# Antibody Fv variants against the meromycolate extension acyl carrier protein

The target was the meromycolate extension acyl carrier protein of Mycolicibacterium aurum.

Target sequence: MAASQQEIIAGLAEIIEEVTGIEPSEVTPEKSFVDDLDIDSLSMVEIAVQTEDKYGVKIPDEDLAGLRTVGDVVAYIQKLEEENPEAAAALREKFAE

Starting Fv, numbered sequentially along each chain: VH: QVQLVQSGAEVKKPGASVKVSCKASGYTFTDYAMHWVRQAPGQGLEWIGYINKVTGLPYYNQKFKNRVTMTRDTSTSTAYMELSRLRSEDTAVYYCAREAPLDIIWIIALDIWGQGTTLTVSS VL: DIQMTQSPSSLSASVGDRVTITCKASQSVSSNGNNGLNWYQQKPGKAPKLLIYAASTLQSGVPSRFSGSGSGTDFTLTISPVQAEDFATYYCQQGLSLPPTFGAGTKLELK

A model of the two together, with the target as the first chain:
């Protein structure tokens, strides 16, 4: 069972708060990292590293450059789970803890 | 040779819909985001939206959100833009444009453009 | 949306001149040293052609007589020396913020 949109947003909001100090309540799918959240590229690299660690995934720099909104990251993680069911099963096991 | 080839000119009445195609060749289609931009006669450029290369999902300019649908068919390397409930002010040349690949930087630059599709909306 | 203001709206030049076109953004289009400002050339009946991206990087195949500079909100495109094929309309475009937005254009005409 893949992580829900709400679960992924909550996890991202925690990571974003740790890296930037932005309140989790500001992190909604329509928010752009640059325009709405004022997150610079260096901070986004750190957010990506923590997201990779949390979800057991790799986000190549080329893909990261194309993820502009919170919703983009949510869809990306969901797509990775769909494309790699073994990784999705591993993620579910991690979240059950 | 990298190129984008668009479908031909369209003449439509107000209230109709139009679907414009954009076929890519000479590069790996899914490695690049596809954007749509229009230009009314004698006017500047207006961004309509794009399909995210990573997710395959569209993001629309709020101005068009309720009237535009963007899709892609990866098996034919073709992007589509459909605009509904047409008005006379939708008369314009519609371009598809490929996003230049910028790794770490969120900079949208459009490096390859289609030839444009002229849409005329008149009663 | 970020508003892009180009000036002048048109200018006349002779072959061999140095011309400068300015573009001002309503808010910064730079982040962490990266400039989300691009320049396009458009000739009548043709699609725009990317000239410069990230404020100052020449697109492949673009002559070195084109150059760009600036950061934050203030950017310039310089053509020196102007050639016969450079008479066209030039657009700036910010690509840092969604939606990307374009200036109204600057028409470069033969004097």
């Amino acid at each position: 069972m893949a992580a829900s949109q709400q679960e992924i947003i909550a996890g991202l909001a925690e990571i974003i708060e740790e890296v930037t100090g932005i309140e989790p309540s500001e992190v909604t799918p329509e928010k752009s990292f640059v325009d709405d959240l004022d997150i610079d590229s260096l901070s986004m690299v750190e957010i990506a590293v923590q997201t990779e660690d949390k979800y057991g995934v790799k986000i190549p720099d080329e893909d990261l450059a194309g993820l502009r909104t919170v919703g983009d990251v949510v869809a990306y993680i969901q797509k990775l789970e769909e494309e790699n069911p073994e990784a999705a099963a591993a993620l579910r096991e991690k979240f059950a803890e | 040779q990298v190129q984008l080839v668009q479908s031909g000119a369209e003449v439509k009445k107000p209230g109709a819909s139009v679907k414009v195609s954009c076929k890519a060749s000479g590069y790996t289609f899914t490695d690049y985001a596809m954007h749509w931009v229009r230009q009314a006669p004698g006017q500047g450029l207006e961004w309509i939206g794009y399909i995210n290369k990573v997710t395959g999902l569209p993001y629309y300019n709020q101005k068009f959100k309720n009237r535009v649908t963007m899709t892609r068919d990866t098996s034919t390397s073709t992007a589509y833009m459909e605009l509904s409930r047409l008005r006379s002010e939708d008369t314009a040349v519609y371009y598809c444009a490929r996003e230049a690949p910028l790794d770490i930087i969120w900079i949208i630059a459009l490096d390859i453009w289609g030839q444009g599709t002229t849409l005329t909306v008149s009663s | 949306d970020i508003q892009m203001t180009q000036s002048p709206s048109s200018l006349s030049a002779s072959v061999g001149d140095r011309v400068t076109i300015t573009c001002k953004a309503s808010q910064s289009v730079s982040s962490n040293g990266n400039n989300g400002l691009n320049w396009y050339q458009q000739k009548p009946g043709k699609a725009p052609k990317l000239l410069i991206y990230a404020a100052s990087t020449l697109q492949s195949g673009v002559p070195s007589r084109f150059s760009g500079s600036g950061s934050g909100t203030d950017f310039t495109l310089t053509i020196s020396p102007v050639q016969a094929e450079d008479f066209a309309t030039y657009y700036c475009q910010q690509g840092l913020s969604l939606p990307p937005t374009f200036g109204a254009g600057t028409k470069l005409e033969l004097k």

All structures and effects on binding described here were predicted by computation, and none was measured.

## Trial 1: heavy-chain D103I + light-chain S30I

On this prediction, D103I + S30I weakened binding relative to the parent, meaning the best design so far, here the starting Fv. Isoleucine replaced an acid in CDR-H3 and a small polar residue in CDR-L1. Neither Fv could be placed reliably on the target, so no contacts explained the loss. The mutations were dropped.

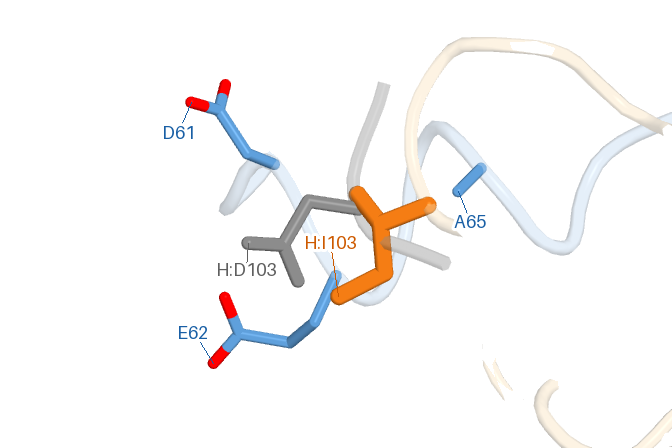
Heavy-chain D103I near target Asp61, Glu62 and Ala65, with the old side chain gray, the new one orange and target residues blue. Each close-up shows one of several predicted models, with close polar atoms joined by dashes; the text goes by what most predictions agree on, which may be fewer bonds.

## Trial 2: heavy-chain V54Y + W106M

The V54Y + W106M variant was predicted to associate less readily than the parent. It added an aromatic ring to CDR-H2 and exchanged one in CDR-H3 for a flexible side chain. The binding mode remained uncertain, and the parent was kept.

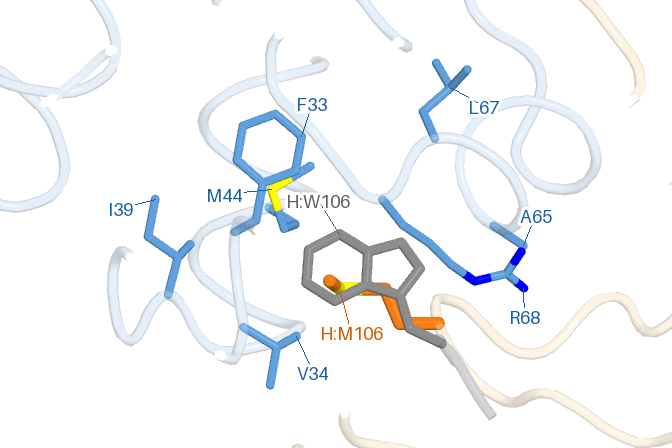
Heavy-chain W106M among target Phe33, Val34, Ile39, Met44 and Arg68.

## Trial 3: light-chain S31N + L96V

Introducing S31N + L96V lowered the predicted affinity. The mutations enlarged a polar side chain in CDR-L1 and shortened a hydrophobic one in CDR-L3. With no dependable complex to inspect, the cause stayed open, and neither was retained.

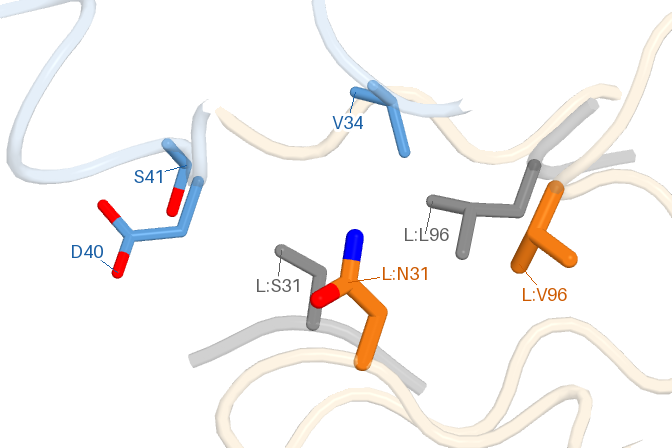
Light-chain S31N + L96V with target Val34, Asp40 and Ser41.

## Trial 4: heavy-chain K53M + D103W

Taken together, K53M + D103W appeared to disfavor binding in the prediction. Both traded a charged side chain for a hydrophobic one, but the added nonpolar surface did not settle the Fv into a defined position. The starting design remained the parent.

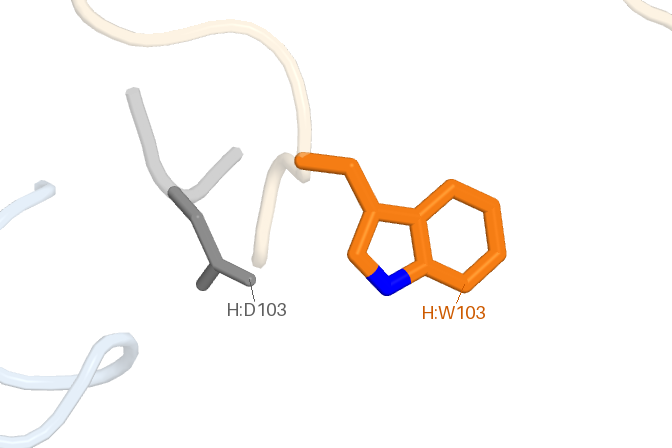
Heavy-chain D103W, with the parent overlaid on the variant's pose and no target residue near enough to draw.

## Trial 5: heavy-chain Y50M + L57W

The computed change in binding for Y50M + L57W was negligible. CDR-H2 lost an aromatic ring at one position and gained one at another, and the placement of the Fv was still unresolved. Neither mutation went forward.

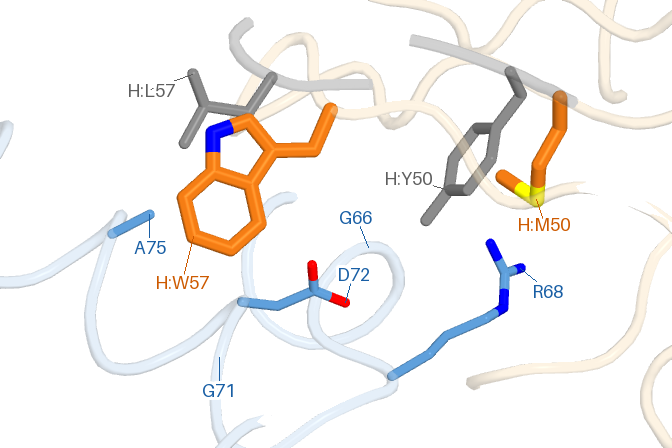
Heavy-chain Y50M + L57W with target Gly66, Arg68, Gly71, Asp72 and Ala75.

## Trial 6: heavy-chain V54L + light-chain L98F

V54L + L98F was predicted to make binding far stronger, and the variant became the parent. The Fv now took up a well-defined position. Heavy-chain Leu54 lay against target Asp63, Leu67 and Tyr76, and its backbone hydrogen-bonded to target Lys79. Light-chain Phe98 rested on target Arg68 and made a backbone hydrogen bond to target Asp35.

Leucine reaches farther than valine and may have filled the helical patch better, while a phenyl ring offers arginine a flat surface to lie against. Their separate contributions could not be distinguished.

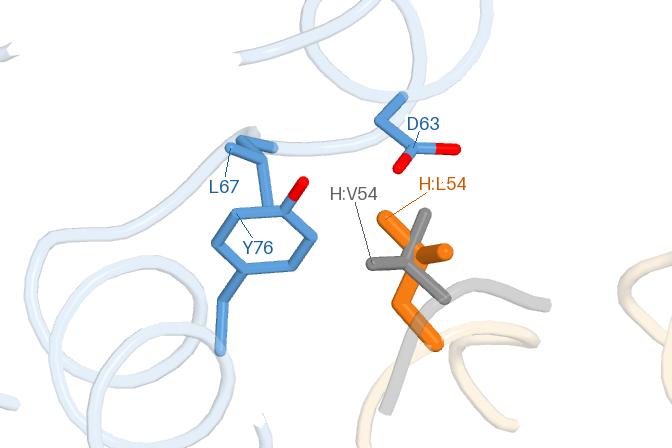
Heavy-chain V54L beside target Asp63, Leu67 and Tyr76.

## Trial 7: heavy-chain I105W + W106V

With I105W + W106V, the Fv was expected to associate less readily than the parent, which was kept. Heavy-chain Trp106 had nestled among target Phe33, Val34, Ile39, Asp40, Ser41, Met44 and Arg68, hydrogen-bonding to the target backbone at Ala65 and Leu67. Valine only grazed target Ala65. Heavy-chain Trp105 also met that alanine, whereas the isoleucine had contacted target Ser41 and Leu64.

CDR-H2 gained contacts and CDR-L1 lost some. A tryptophan one position earlier apparently could not stand in for the original in this largely hydrophobic pocket.

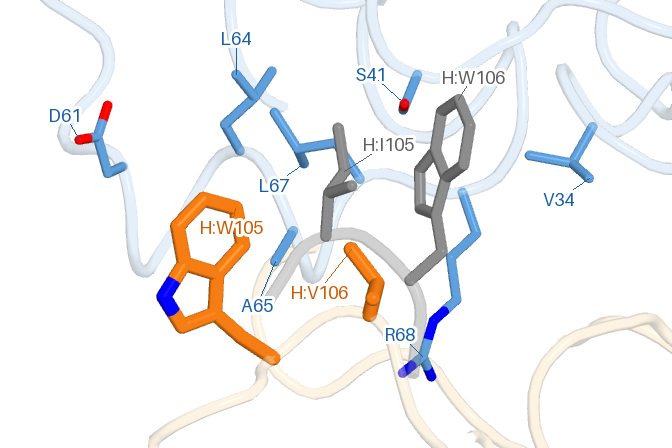
Heavy-chain I105W + W106V with target Val34, Ser41, Leu64, Ala65 and Arg68.

## Trial 8: heavy-chain N52S + D103E

Introducing N52S + D103E sharply lowered the modelled affinity, and both were discarded. In the parent, heavy-chain Asn52 hydrogen-bonded to target Asp72 and the backbone of target Gly66, while heavy-chain Asp103 only brushed target Glu62 and Ala65. The variant had no reliable placement. Serine may have been too short to bridge the asparagine's partners, although an effect of the glutamate could not be excluded.

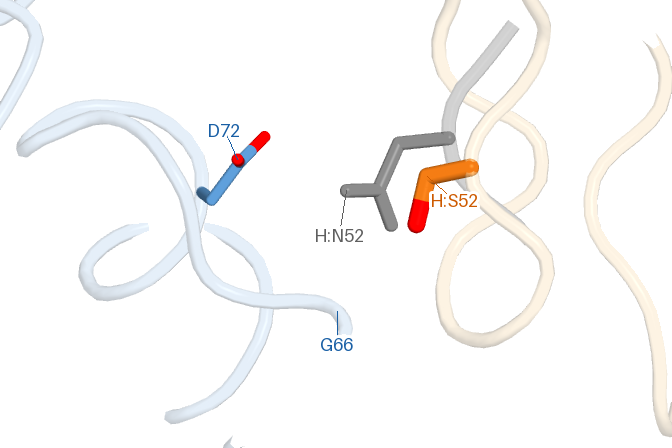
Heavy-chain N52S with target Gly66 and Asp72.

## Trial 9: heavy-chain K53R + light-chain F98P

As a pair, K53R + F98P appeared to disfavor predicted binding strongly, so the parent stood. Heavy-chain Lys53 had scarcely reached target Glu62, whereas light-chain Phe98 had engaged target Asp35 and Arg68. The variant gave no trustworthy complex. Proline lacks both an aromatic ring and a backbone NH, and it constrains the loop, so it could have disrupted both CDR-L3 contacts.

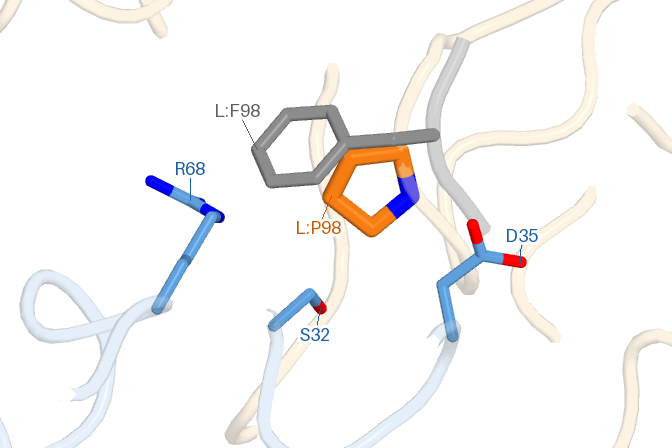
Light-chain F98P with target Ser32, Asp35 and Arg68.

## Trial 10: heavy-chain K53R + I107P

On this prediction, K53R + I107P strengthened binding, and both were carried forward. Heavy-chain Arg53 formed a salt bridge with target Asp63 and a hydrogen bond to the backbone of target Glu62, which lysine had only skimmed. Heavy-chain Pro107, like the isoleucine, hardly met target Arg68. Elsewhere, heavy-chain Thr55 gained contact with target Tyr76, light-chain Leu96 reached target Val34, and the heavy-chain Trp106 backbone bonded to target Arg68.

Arginine's longer reach plausibly suited this acidic patch, and proline may have shaped CDR-H3. The result also pointed to light-chain F98P as the likelier problem in trial 9.

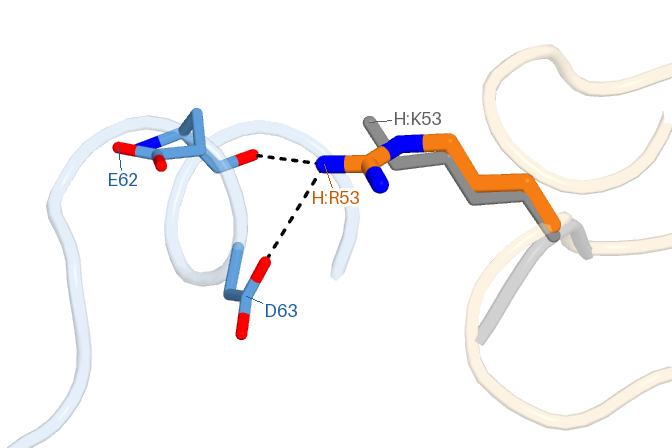
Heavy-chain K53R beside target Glu62 and Asp63.

## Trial 11: heavy-chain L54Y + light-chain F98A

The L54Y + F98A variant was predicted to associate far less readily than the parent and was set aside. It could no longer be positioned with confidence. Tyrosine may have crowded the site that heavy-chain Leu54 occupied beside target Leu67 and Tyr76, while alanine offered little to replace the light-chain ring on target Arg68. Either could have caused the loss.

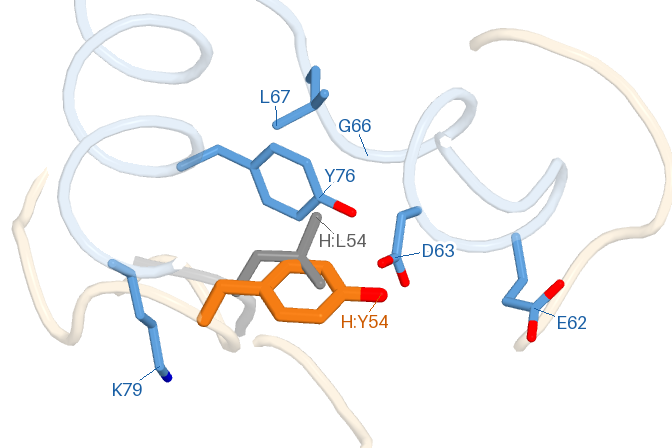
Heavy-chain L54Y, overlaid on the parent's pose, with target Asp63, Leu67, Tyr76 and Lys79.

## Trial 12: heavy-chain R53K + L54F

Introducing R53K + L54F reduced the computed affinity, and the parent was retained. Heavy-chain Lys53 lost the arginine's bonds to target Glu62 and Asp63. Heavy-chain Phe54 kept the leucine's packing partners and added target Gly66, but lacked the backbone bond to target Lys79. Heavy-chain Thr55 came away from target Asp72 and Tyr76. New hydrogen bonds from light-chain Asn32 to the target backbone at Ser41 and Leu42 apparently did not offset these CDR-H2 losses.

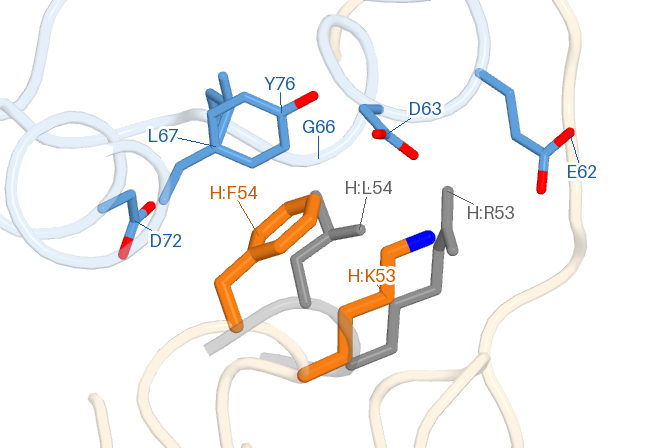
Heavy-chain R53K + L54F with target Glu62, Asp63, Gly66, Leu67 and Tyr76.

## Trial 13: heavy-chain I104W + W106I

Together, I104W + W106I appeared highly unfavorable to modelled binding, and neither was kept. Heavy-chain Trp104 reached target Val45 and Leu64, where isoleucine had only grazed target Ala65. However, heavy-chain Ile106 held no stable contact, heavy-chain Ile105 left target Leu64, and light-chain Ser31 lost its bond to the backbone of target Ser41. As in trial 7, a nearby tryptophan seemed unable to compensate for the vacated pocket.

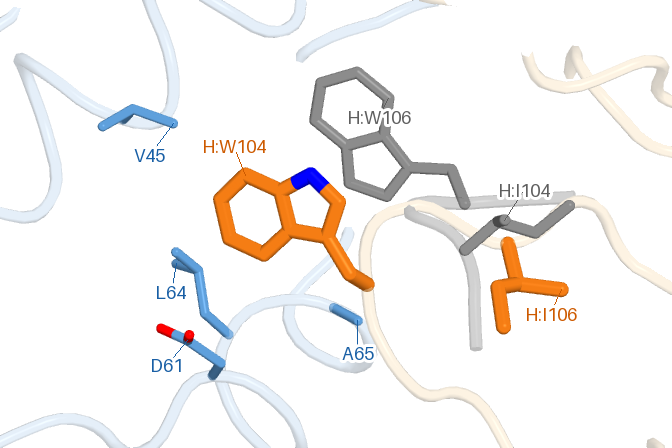
Heavy-chain I104W + W106I with target Val45, Asp61, Leu64 and Ala65, the parent overlaid on the variant's pose.

## Trial 14: heavy-chain I105V + light-chain F98M

The predicted change in binding for I105V + F98M was a large decrease, leaving the parent in place. Heavy-chain Val105 lost the isoleucine's hold on target Ser41, Leu64 and Ala65. Light-chain Met98 preserved the backbone bond to target Asp35 but leaned on that residue instead of target Arg68. Heavy-chain Trp106, although unchanged, lost target Phe33, Val34 and Ile39, suggesting that its seating depended on one or both mutated positions.

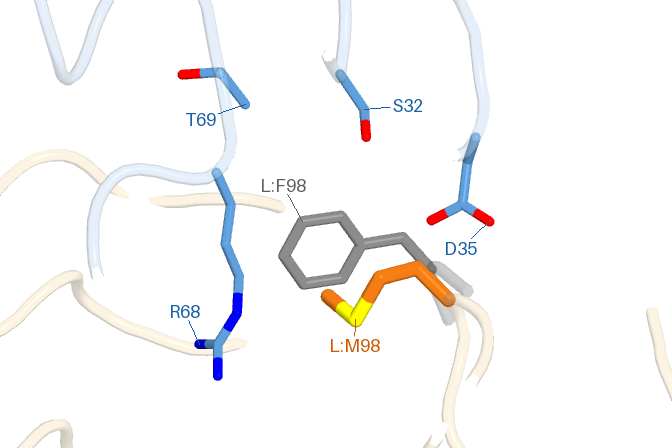
Light-chain F98M with target Ser32, Asp35, Arg68 and Thr69.

## Trial 15: heavy-chain L54F + W106L

L54F + W106L was predicted to make binding far weaker and was dropped. No dependable arrangement of the complex emerged. Leucine is hydrophobic, but it has neither the broad surface nor the ring NH of heavy-chain Trp106, so it probably fitted the pocket poorly. Heavy-chain Phe54, also present in trial 12, may have added to the loss.

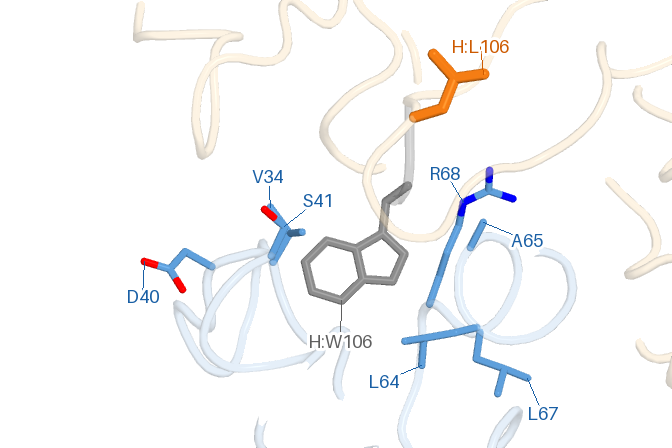
Heavy-chain W106L, overlaid on the parent's pose, with target Val34, Asp40, Ser41, Leu67 and Arg68.

## Trial 16: heavy-chain L57I + light-chain S31D

The L57I + S31D variant was predicted to associate more readily than the parent and replaced it. Light-chain Asp31 kept the serine's hydrogen bonds to the side chain and backbone of target Ser41 and added packing against target Asp40 and Ser41. Heavy-chain Ile57, like leucine, only skimmed target Gly71 and Ala75, and heavy-chain Thr55 lost contact with target Tyr76.

The closer CDR-L1 fit may have outweighed the repulsion between the neighboring aspartates, although neither mutation was tested alone.

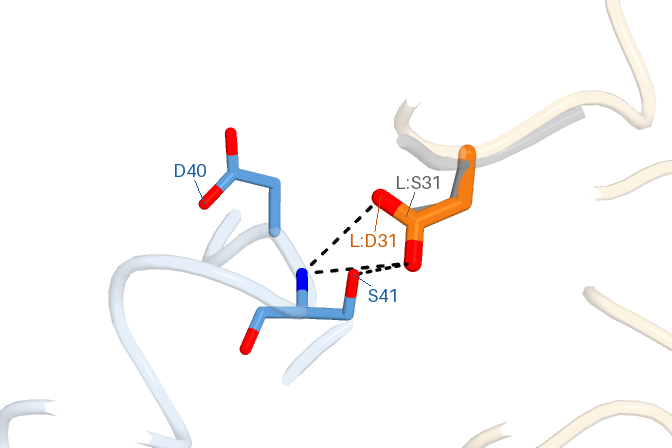
Light-chain S31D beside target Asp40 and Ser41.

## Trial 17: heavy-chain L54V + light-chain F98L

Introducing L54V + F98L, the reverse of trial 6, greatly lowered the predicted affinity, and the parent was kept. Heavy-chain Val54 still met target Asp63 and Tyr76 and made a backbone bond to target Lys79, which the current parent lacked, but it missed target Leu67. Heavy-chain Asn52 lost its bond to target Asp72. Light-chain Leu98 had the same partners as phenylalanine. These modest differences only partly explained so large a drop.

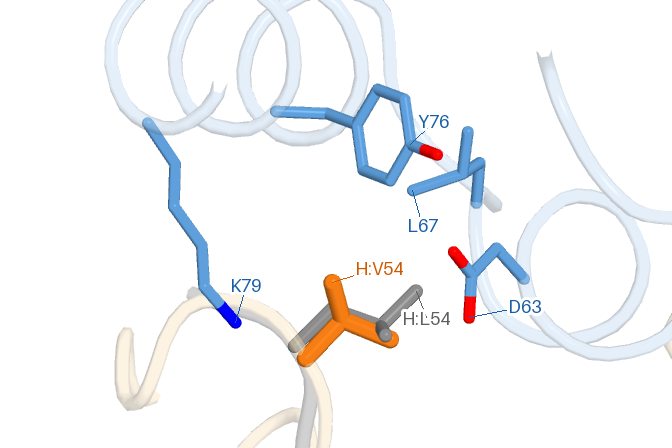
Heavy-chain L54V with target Asp63, Leu67, Tyr76 and Lys79.

## Trial 18: heavy-chain R53H + light-chain N32M

In combination, R53H + N32M appeared roughly neutral for predicted binding and was not adopted. Heavy-chain His53 gave up the arginine's bonds to target Glu62 and Asp63. Light-chain Met32 lay against target Asp40 and Leu42 without the asparagine's hydrogen bonds to target Asp40 and Ser41. The like-charge contact between light-chain Asp31 and target Asp40 also disappeared, which may have balanced those losses.

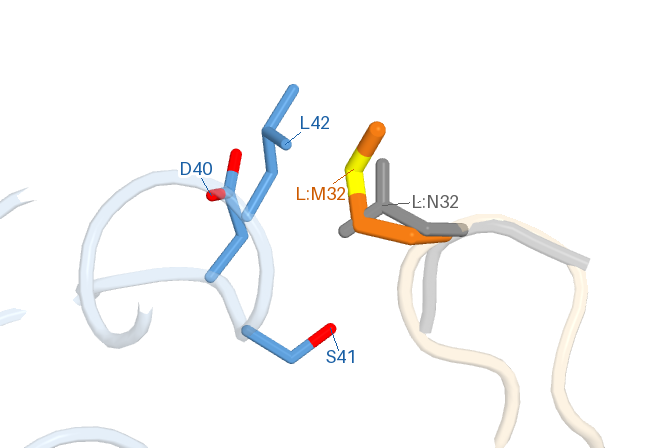
Light-chain N32M with target Asp40, Ser41 and Leu42.

## Final design: heavy-chain K53R + V54L + L57I + I107P, light-chain S31D + L98F

The trial 16 variant was the best overall, with a confidently modelled interface and far stronger predicted binding than the starting Fv.

Final sequence: VH: QVQLVQSGAEVKKPGASVKVSCKASGYTFTDYAMHWVRQAPGQGLEWIGYINRLTGIPYYNQKFKNRVTMTRDTSTSTAYMELSRLRSEDTAVYYCAREAPLDIIWPIALDIWGQGTTLTVSS VL: DIQMTQSPSSLSASVGDRVTITCKASQSVSDNGNNGLNWYQQKPGKAPKLLIYAASTLQSGVPSRFSGSGSGTDFTLTISPVQAEDFATYYCQQGLSFPPTFGAGTKLELK

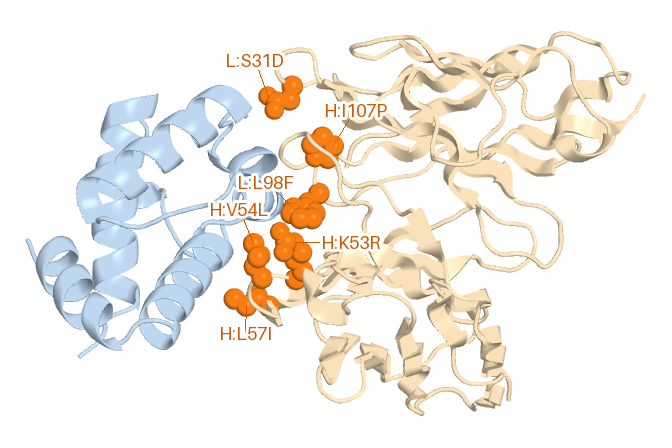
The whole final complex, with the target pale blue, the Fv pale orange and side chains that differ from the start as orange spheres.

## What the predictions favored

Every trial paired two mutations, so preferences at single positions were inferred. The predictions favored tryptophan at heavy-chain 106, filling the pocket lined by target Phe33, Val34, Ile39 and Met44 while bonding to the target backbone, with heavy-chain Ile105 alongside. They also favored leucine at heavy-chain 54, against target Leu67 and Tyr76, together with phenylalanine at light-chain 98, on target Arg68. That arginine also formed a salt bridge with heavy-chain Glu99 and touched heavy-chain Ile108, neither of which was varied.

Around this core, the favored residues were polar: heavy-chain Asn52 bridging target Gly66 and Asp72, light-chain Asp31 bonding to target Ser41, and heavy-chain Arg53 facing target Asp63. The last seemed replaceable, since one histidine variant did about as well.

The predictions argued against smaller side chains at heavy-chain 106, even with a tryptophan added nearby. They also disfavored variants with valine or an aromatic residue in place of heavy-chain Leu54, and those with proline, alanine, methionine or leucine in place of light-chain Phe98.